# Shaping a minibinder against a colicin E3/pyocin S6 family cytotoxin

Our target is a cytotoxin of the colicin E3/pyocin S6 family from Pseudomonadota, or possibly one domain of it. The site we are looking at consists mostly of loops.

Here is the target: MLANQRNRTLGLSKYIPAPKDLPGYPDAVSVKRKTPVQGGGMLRKRWKLKGGCICEWDSQHGEVEMYTKRGKHMGAFDPQTGAAIPGKGADPTRMIEP

And here is our starting minibinder, 93 residues long: QEIDLDEPNVEVYYKKLDDGSIAVEIDTKKRLYNKIIEPDGTAYLPYWEGGELFQRELSREELKRHMEAVKKFNREVFDLLIKEFPEHLGEFQ

In silico complex, binder last:
Amino acid sequence: MLANQRNRTLGLSKYIPAPKDLPGYPDAVSVKRKTPVQGGGMLRKRWKLKGGCICEWDSQHGEVEMYTKRGKHMGAFDPQTGAAIPGKGADPTRMIEP
Amino acid sequence: QEIDLDEPNVEVYYKKLDDGSIAVEIDTKKRLYNKIIEPDGTAYLPYWEGGELFQRELSREELKRHMEAVKKFNREVFDLLIKEFPEHLGEFQ
């Protein structure tokens, strides 16, 4: 049994790291980052899916922001299930560099 | 599992957090290595298990190896960490 005796649950977490894998997107492949994050020298962790869609990590909410292969926003999705997050649908004003 | 200092194509990123902590991410394209360094010098490894987020505190030796990796792969982020937390990280210069 492997238990981390020093575990601390982040709960209402101040920073949510990208998971190693995206179970909701098993075909996701890590690619070059391009999108700056407010507050530092960080670019958002990025993957591409089989169909060309682009996923970017939202470290504030622990969600996947989905974009078309041309960089158009499609909404936020749960990294574990792949489900769309209610109330966080496509915003046509949001674009990223593909 | 510790990053090999001879890894090619390593990128190091950081984000200053609202409470004064600094999140550091080392990306080797194979794995992500995340640490959160707090102003009091405590450092944590956040990780996912069973869909939930946990942290464990780094030992001093683990923090030393993390700082060595940051220094090797991105001297600017290393210097930033030392500048922000000199009392607790200055020994790694």

Every structure and binding outcome we discuss is computed rather than measured. A script makes each design by editing the best one so far, the incumbent, and we compare the two. Edits carry forward only when a design replaces the incumbent. Residues belong to the binder unless I assign them to the target.

## The binder's sheet and target R33

We begin with K29R+L53Q. K29 sits in a loop with no lasting target contact, while L53, on strand 5, rests against target I16 and P17. The design ranks about the same, so we keep the start. R29 reaches target V31 and K32, and Q53 only grazes the leucine's former partners, so a gain may offset a loss.

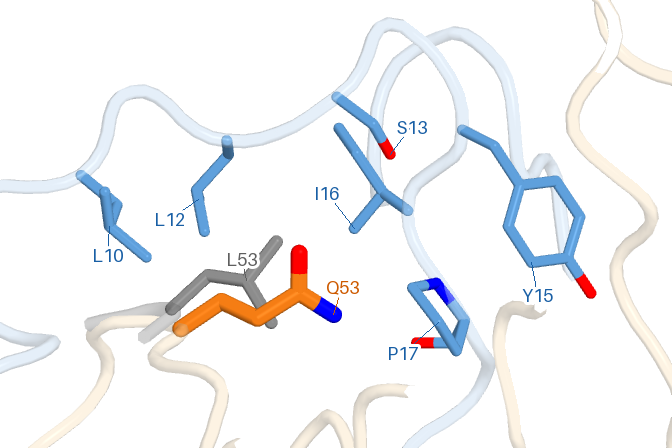
L53Q near target I16 and P17, with the old side chain gray, the new one orange and target residues blue. Each close-up shows one of several predicted models, with close polar atoms joined by dashes; the text goes by what most predictions agree on, which may be fewer bonds.

Now take A23Y+E25Y, both on strand 2. A23 lies against target Y15, and E25 forms a salt bridge with target R33. Predicted binding is far weaker. The binder cannot be placed reliably, so we can only suspect crowding at position 23, the missing charge at 25, or both.

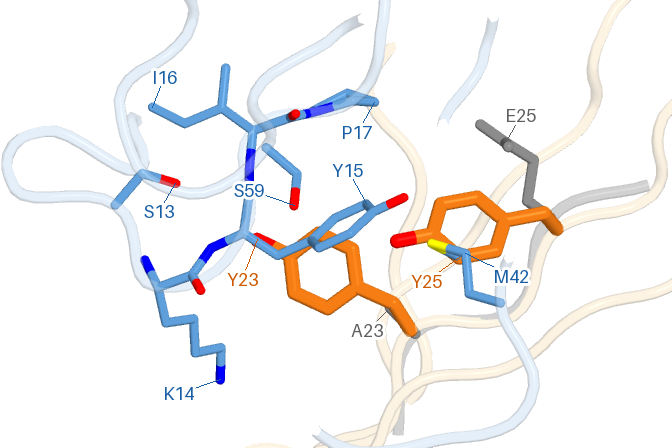
A23Y+E25Y laid onto the incumbent's pose, near target Y15 and M42.

In D19S+E25S+K29E+E57I, the loop residue D19 starts out paired with target K14, and E25 with target R33; K29 and E57 have no regular partners. This design ranks far worse. No dependable pose emerges, plausibly because serines cannot replace acids facing positive side chains.

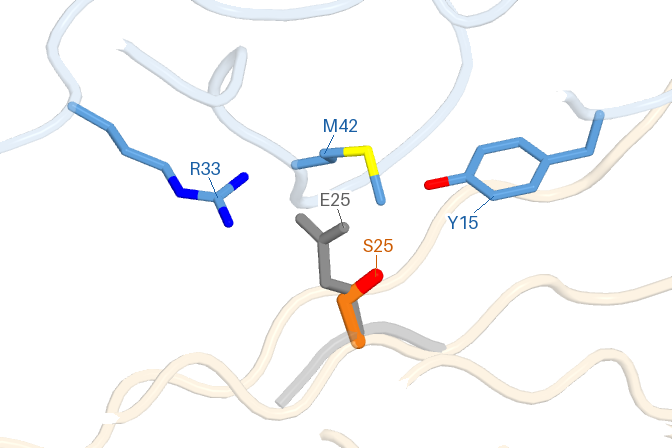
E25S superimposed on the incumbent's pose, with target Y15, R33 and M42.

Consider L17I+E25F+N34W+Q55R. L17 touches target K14 and Y15, E25 pairs with target R33, N34 meets target P17, and Q55 brushes target R6, N7 and R8. The combination is computed to be highly unfavorable, and its placement is uncertain. Replacing E25 is the common thread in these large losses, although it never changes alone.

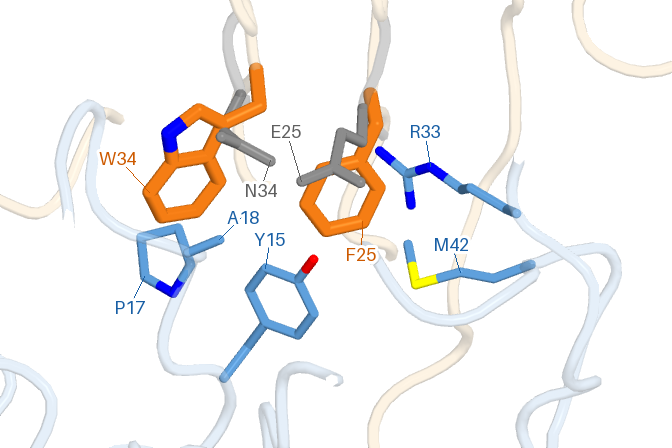
E25F+N34W overlaid on the incumbent's pose, near target P17 and R33.

## Around target Y15 and P17

With Y47G+S59M, we change a strand 4 tyrosine that skims target N4 and a loop serine with no settled contact. Predicted binding is essentially unchanged, and the incumbent stays. G47 just reaches target P17 and M59 finds no partner, suggesting that the tyrosine ring contributes little.

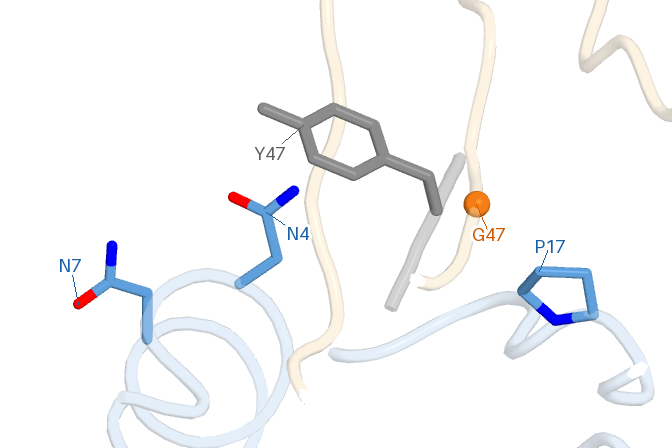
Y47G beside target N4, N7 and P17.

Next door we have P46L+L58M. P46, on strand 4, lies against target P17; L58 is in a loop without a steady partner. The design ranks better and becomes the incumbent. L46 keeps target P17 and adds target Y15, while M58 stays unengaged. Elsewhere, D27 gains a salt bridge to target K45, and the backbones of T28 and K29 hydrogen-bond to target K20. My inference is that leucine's longer reach covers the two target rings better, though the edits are not separated.

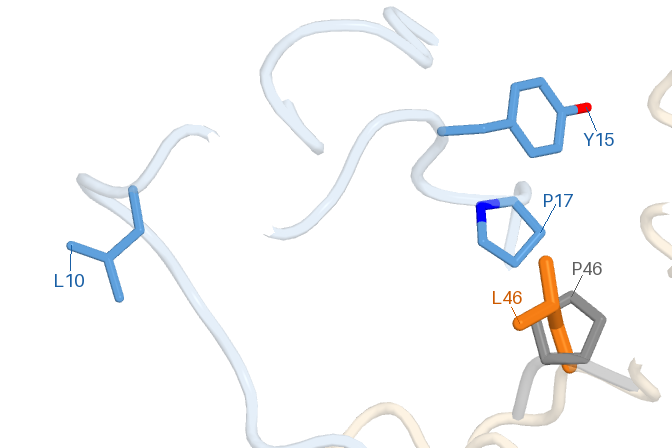
P46L with target L10, Y15 and P17.

On that background comes D27T+N34L+E38T+R56Y. D27 forms salt bridges with target K20, R33 and K45, and E38 with target K14. N34 touches target P17, and R56 has no regular contact. These edits are predicted to impair binding severely. There is no trustworthy pose to inspect, but removing acids opposite so much positive charge is a likely cause.

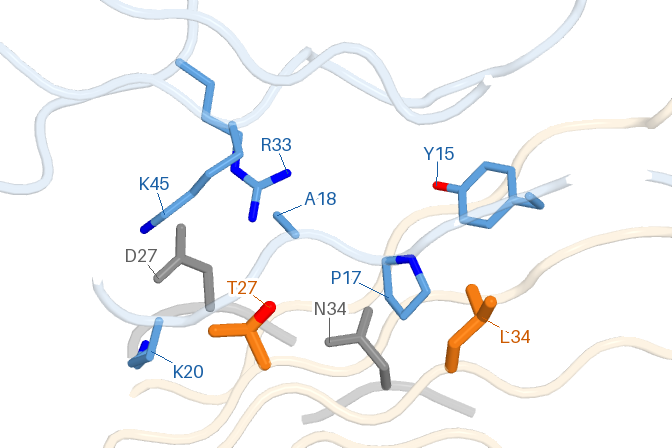
D27T+N34L near target P17, K20, R33 and K45.

## Strand 1 and the neighboring contacts

Now for Y14F+K16Y+L32Q+Y47F. Y14 lies on target G40 and G41 and hydrogen-bonds to target G41 and M42, while K16 pairs backbones with target G39. L32 touches target A18, K20 and K45; Y47 has no steady partner. The design ranks worse. F14 loses the hydrogen bonds to target G41, Y16 loses the one to target G39, and Q32 trades packing for hydrogen bonds. Looser backbone pairing along strand 1 may be responsible.

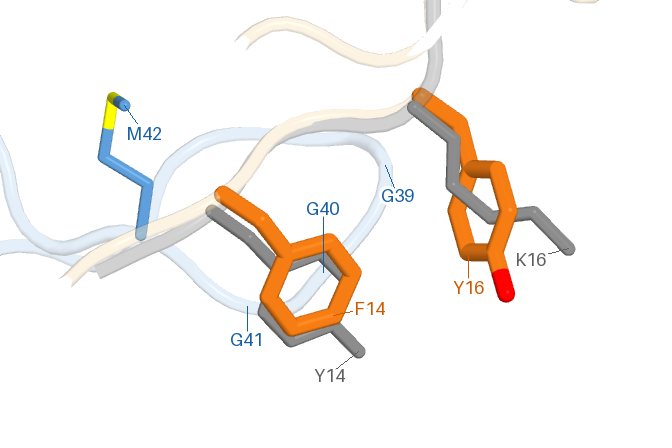
Y14F+K16Y along target G39, G40, G41 and M42.

What about A23S+L53I? A23 contacts target Y15, and L53 contacts target P17. This design is predicted to bind more weakly. Both new residues keep those partners, so their own contacts do not explain it. A subtle shift is possible, since Y14 loses its backbone bond to target G41 and W48 leaves target I16.

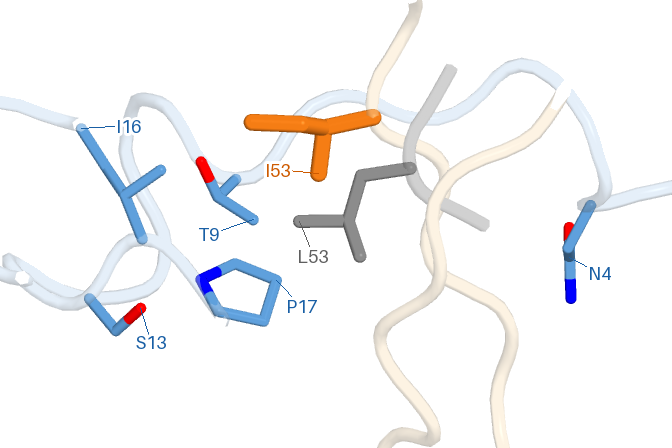
L53I beside target I16 and P17.

In L17D+K29N, we replace the leucine against target K14 and Y15, and the lysine whose backbone bonds to target K20. The pair is computed to be unfavorable. D17 only brushes target K14, and N29 hardly reaches target K20. An acid near a lysine evidently does not guarantee a salt bridge, and the lost nonpolar packing probably matters.

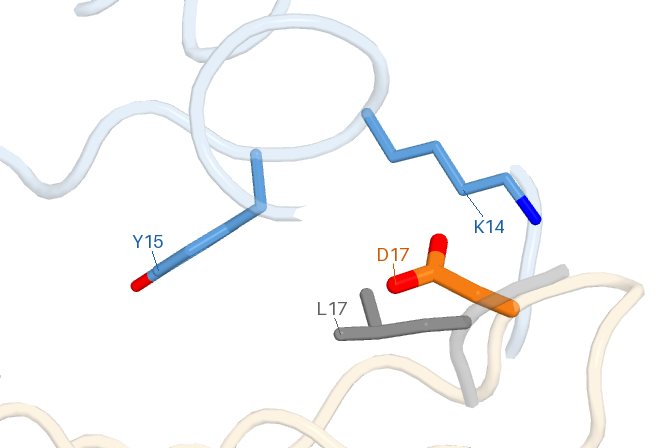
L17D facing target K14 and Y15.

We turn to Y14W+N34D. Y14 covers target G40 and G41 and pairs backbones with target G41 and M42; N34, on strand 3, touches target P17. The edits are predicted to improve binding, and both carry forward. W14 retains the packing and backbone pairing without tyrosine's side-chain hydrogen bond, and D34 still meets target P17. L53 gains target L12, while some polar links to target K20 and K45 disappear. Perhaps the broad indole suits the exposed glycine backbone, or the acid suits this basic site; the contacts do not decide it.

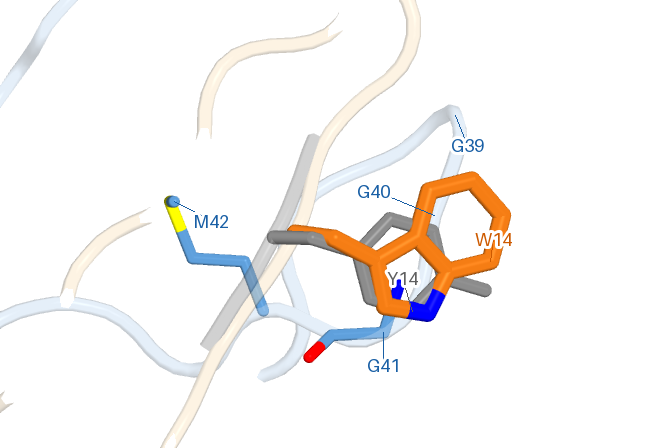
Y14W over target G39, G40, G41 and M42.

## Target K14, R33 and the nonpolar contacts

Look at Y13R+L17V+E38D+L46V. Y13 rests on target R33, M42 and L43, and E38 pairs with target K14. L17 spans target K14 and Y15, and L46 spans target Y15 and P17. The design ranks far worse. R13 puts a positive charge beside target R33, which loses its bridge to D27. Neither valine reaches target Y15, although D38 keeps its salt bridge. Repulsion and reduced packing probably both contribute.

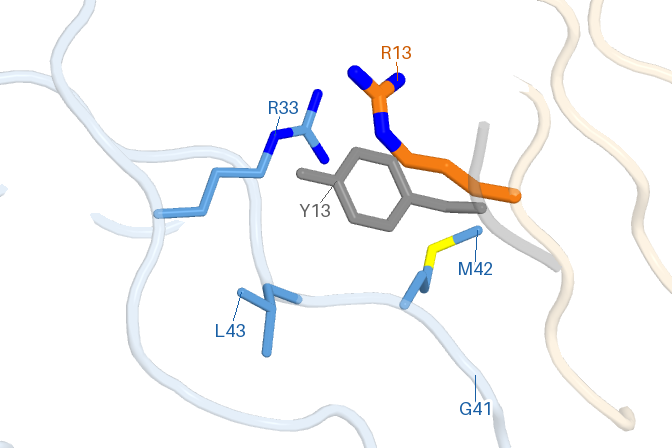
Y13R among target R33, M42 and L43.

L17F+L46Y changes those same leucines, both touching target Y15, to aromatics. The ranking scarcely moves, and the leucines stay. F17 keeps target K14 and Y15, Y46 holds only target P17, and D27 gains bridges to target K20 and K45. There seems to be room for these rings, with no net benefit.

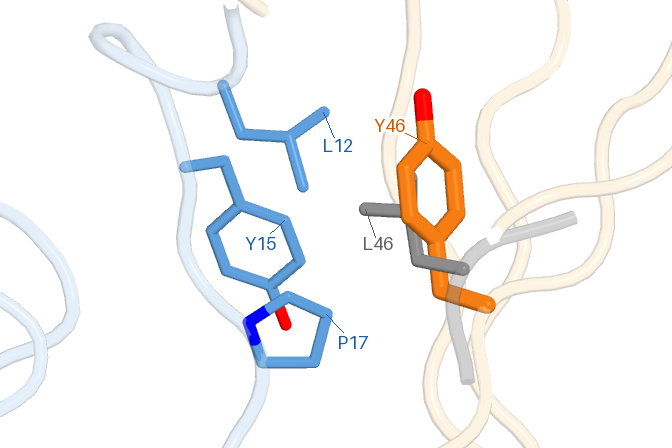
L46Y near target L12, Y15 and P17.

Here is K15L+D19E+A23S+D27N. K15 lies against target V37 and M42, and A23 against target Y15; D19 and D27 pair with target K14 and R33, respectively. Binding is predicted to be much weaker. L15 adds contacts with target Y15 and G39, and S23 keeps its partner, but neither E19 nor N27 forms a salt bridge. Those losses are the likeliest explanation, and they suggest that an acid's length matters as well as its charge.

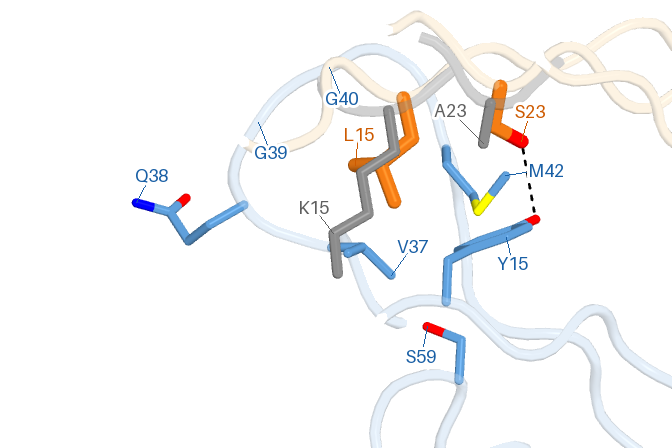
K15L+A23S with target Y15, V37, G39 and M42.

Then we have D19E+L32N+L46N+L53F. D19 pairs with target K14, L32 touches target A18 and K45, and L46 and L53 together cover target L12, Y15, I16 and P17. The computed effect is strongly unfavorable. E19 again misses the salt bridge, N32 makes only glancing contact, N46 loses target Y15, and F53 loses target L12. The cost may be spread across the lost charge pair and the thinner packing.

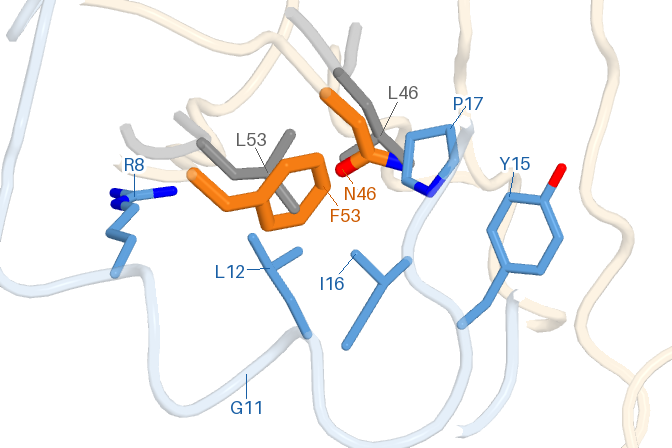
L46N+L53F around target L12, Y15, I16 and P17.

Y13N+E25H alters two neighbors of target R33: the tyrosine lying against it and the glutamate pairing with it. This ranks far worse than the incumbent. N13 touches target M42 and bonds to the backbone of target L43, but H25 merely grazes target R33, and W14 loses its backbone pairing. Disturbing this corner appears to loosen strand 1, even though E11 picks up a bridge to target R33.

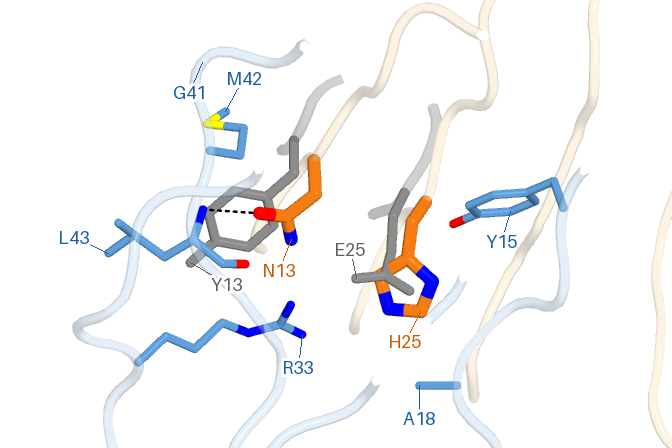
Y13N+E25H near target R33, M42 and L43.

With L17Y+D19W, we return to the leucine on target K14 and Y15 and the aspartate paired with target K14. The edits are predicted to impair binding greatly. Y17 touches only target Y15, while W19 lies against target K14 without a charge to offer. Since phenylalanine appears tolerated at 17, I suspect the lost salt bridge most.

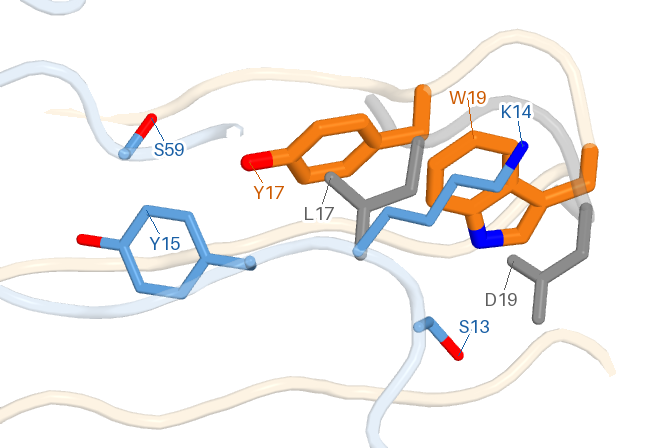
L17Y+D19W beside target K14 and Y15.

## The target's proline-rich and glycine-rich loops

Consider W14F+W48L. W14 covers target G40 and G41. W48, on strand 4, nestles against target I16, A18, P19 and W57 and hydrogen-bonds to the backbone of target P17. The design is predicted to bind far more weakly, and no reliable arrangement emerges. Leucine has neither the indole's breadth nor its hydrogen-bond donor, which may explain much of this, though F14 could share the blame.

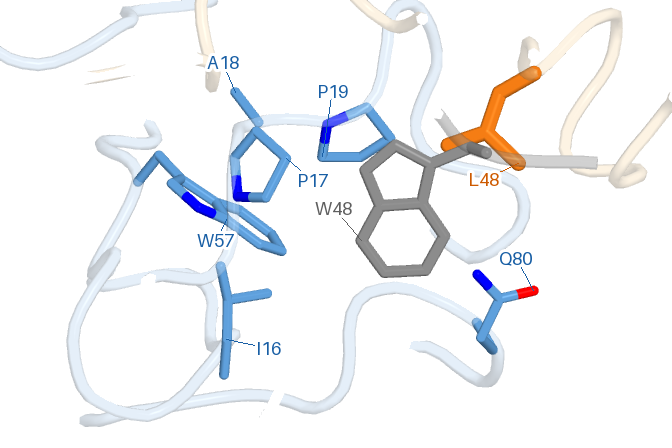
W48L laid onto the incumbent's pose, among target I16, P17, P19 and W57.

Now take P8K+K15L+T42I+V77T. Of the original residues, only K15 consistently touches the target, at V37 and M42. This design ranks better and replaces the incumbent. L15 keeps those partners and adds target Y15 and G39, while D34 also gains packing against target Y15. The other new residues make no lasting contact, so leucine's fit in a largely nonpolar patch is the likeliest reason, though it is not isolated. Its earlier appearance in a much worse design probably reflects the accompanying edits.

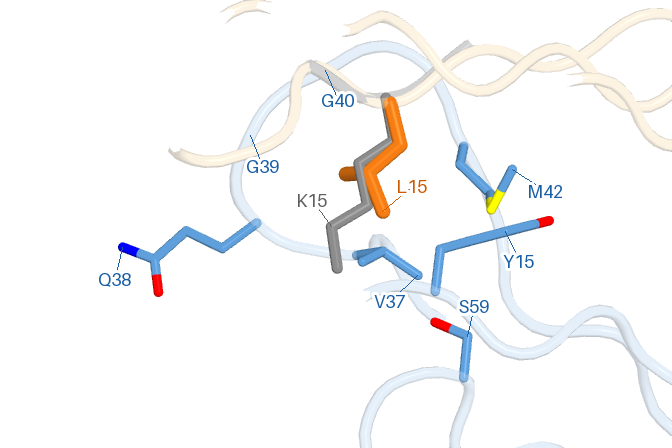
K15L among target Y15, V37, G39 and M42.

## What the target wants at its interface

That design is our overall best. It carries P8K+Y14W+K15L+N34D+T42I+P46L+L58M+V77T, ranks far better than the start, and has a confidently predicted interface.

Its sequence is: QEIDLDEKNVEVYWLKLDDGSIAVEIDTKKRLYDKIIEPDGIAYLLYWEGGELFQREMSREELKRHMEAVKKFNRETFDLLIKEFPEHLGEFQ

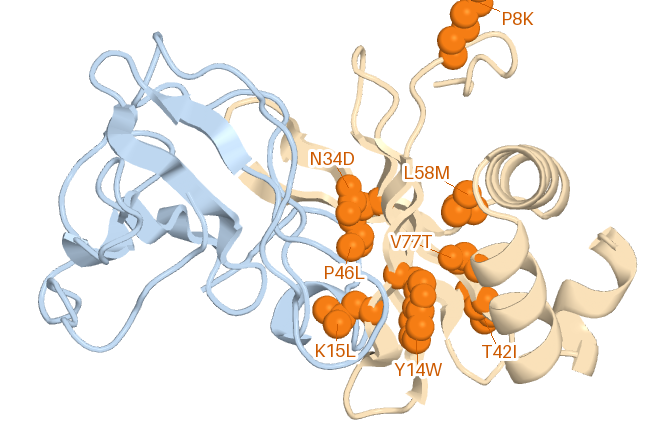
The final complex, with the target pale blue, the binder pale orange and side chains that differ from the start as orange spheres.

The predictions favor a first strand whose backbone, at positions 14 and 16, pairs with target G39, G41 and M42. Along it, they favor tyrosine at 13 against target R33, tryptophan at 14 over the glycines, and leucine at 15 against target V37 and M42.

Around target Y15 and P17, they favor mostly nonpolar cover: a small alanine at 23, leucines at 17, 32, 46 and 53, and tryptophan at 48, which offers both packing and a hydrogen bond. The target's positive charges are best met by acids, with E25 and D27 facing target R33 and the short D19 facing target K14.

The predictions argue against removing those acids, lengthening D19, placing a positive charge beside target R33, or shortening the packing side chains. Because every design combines edits, treat each single-position preference as an inference about computed binding.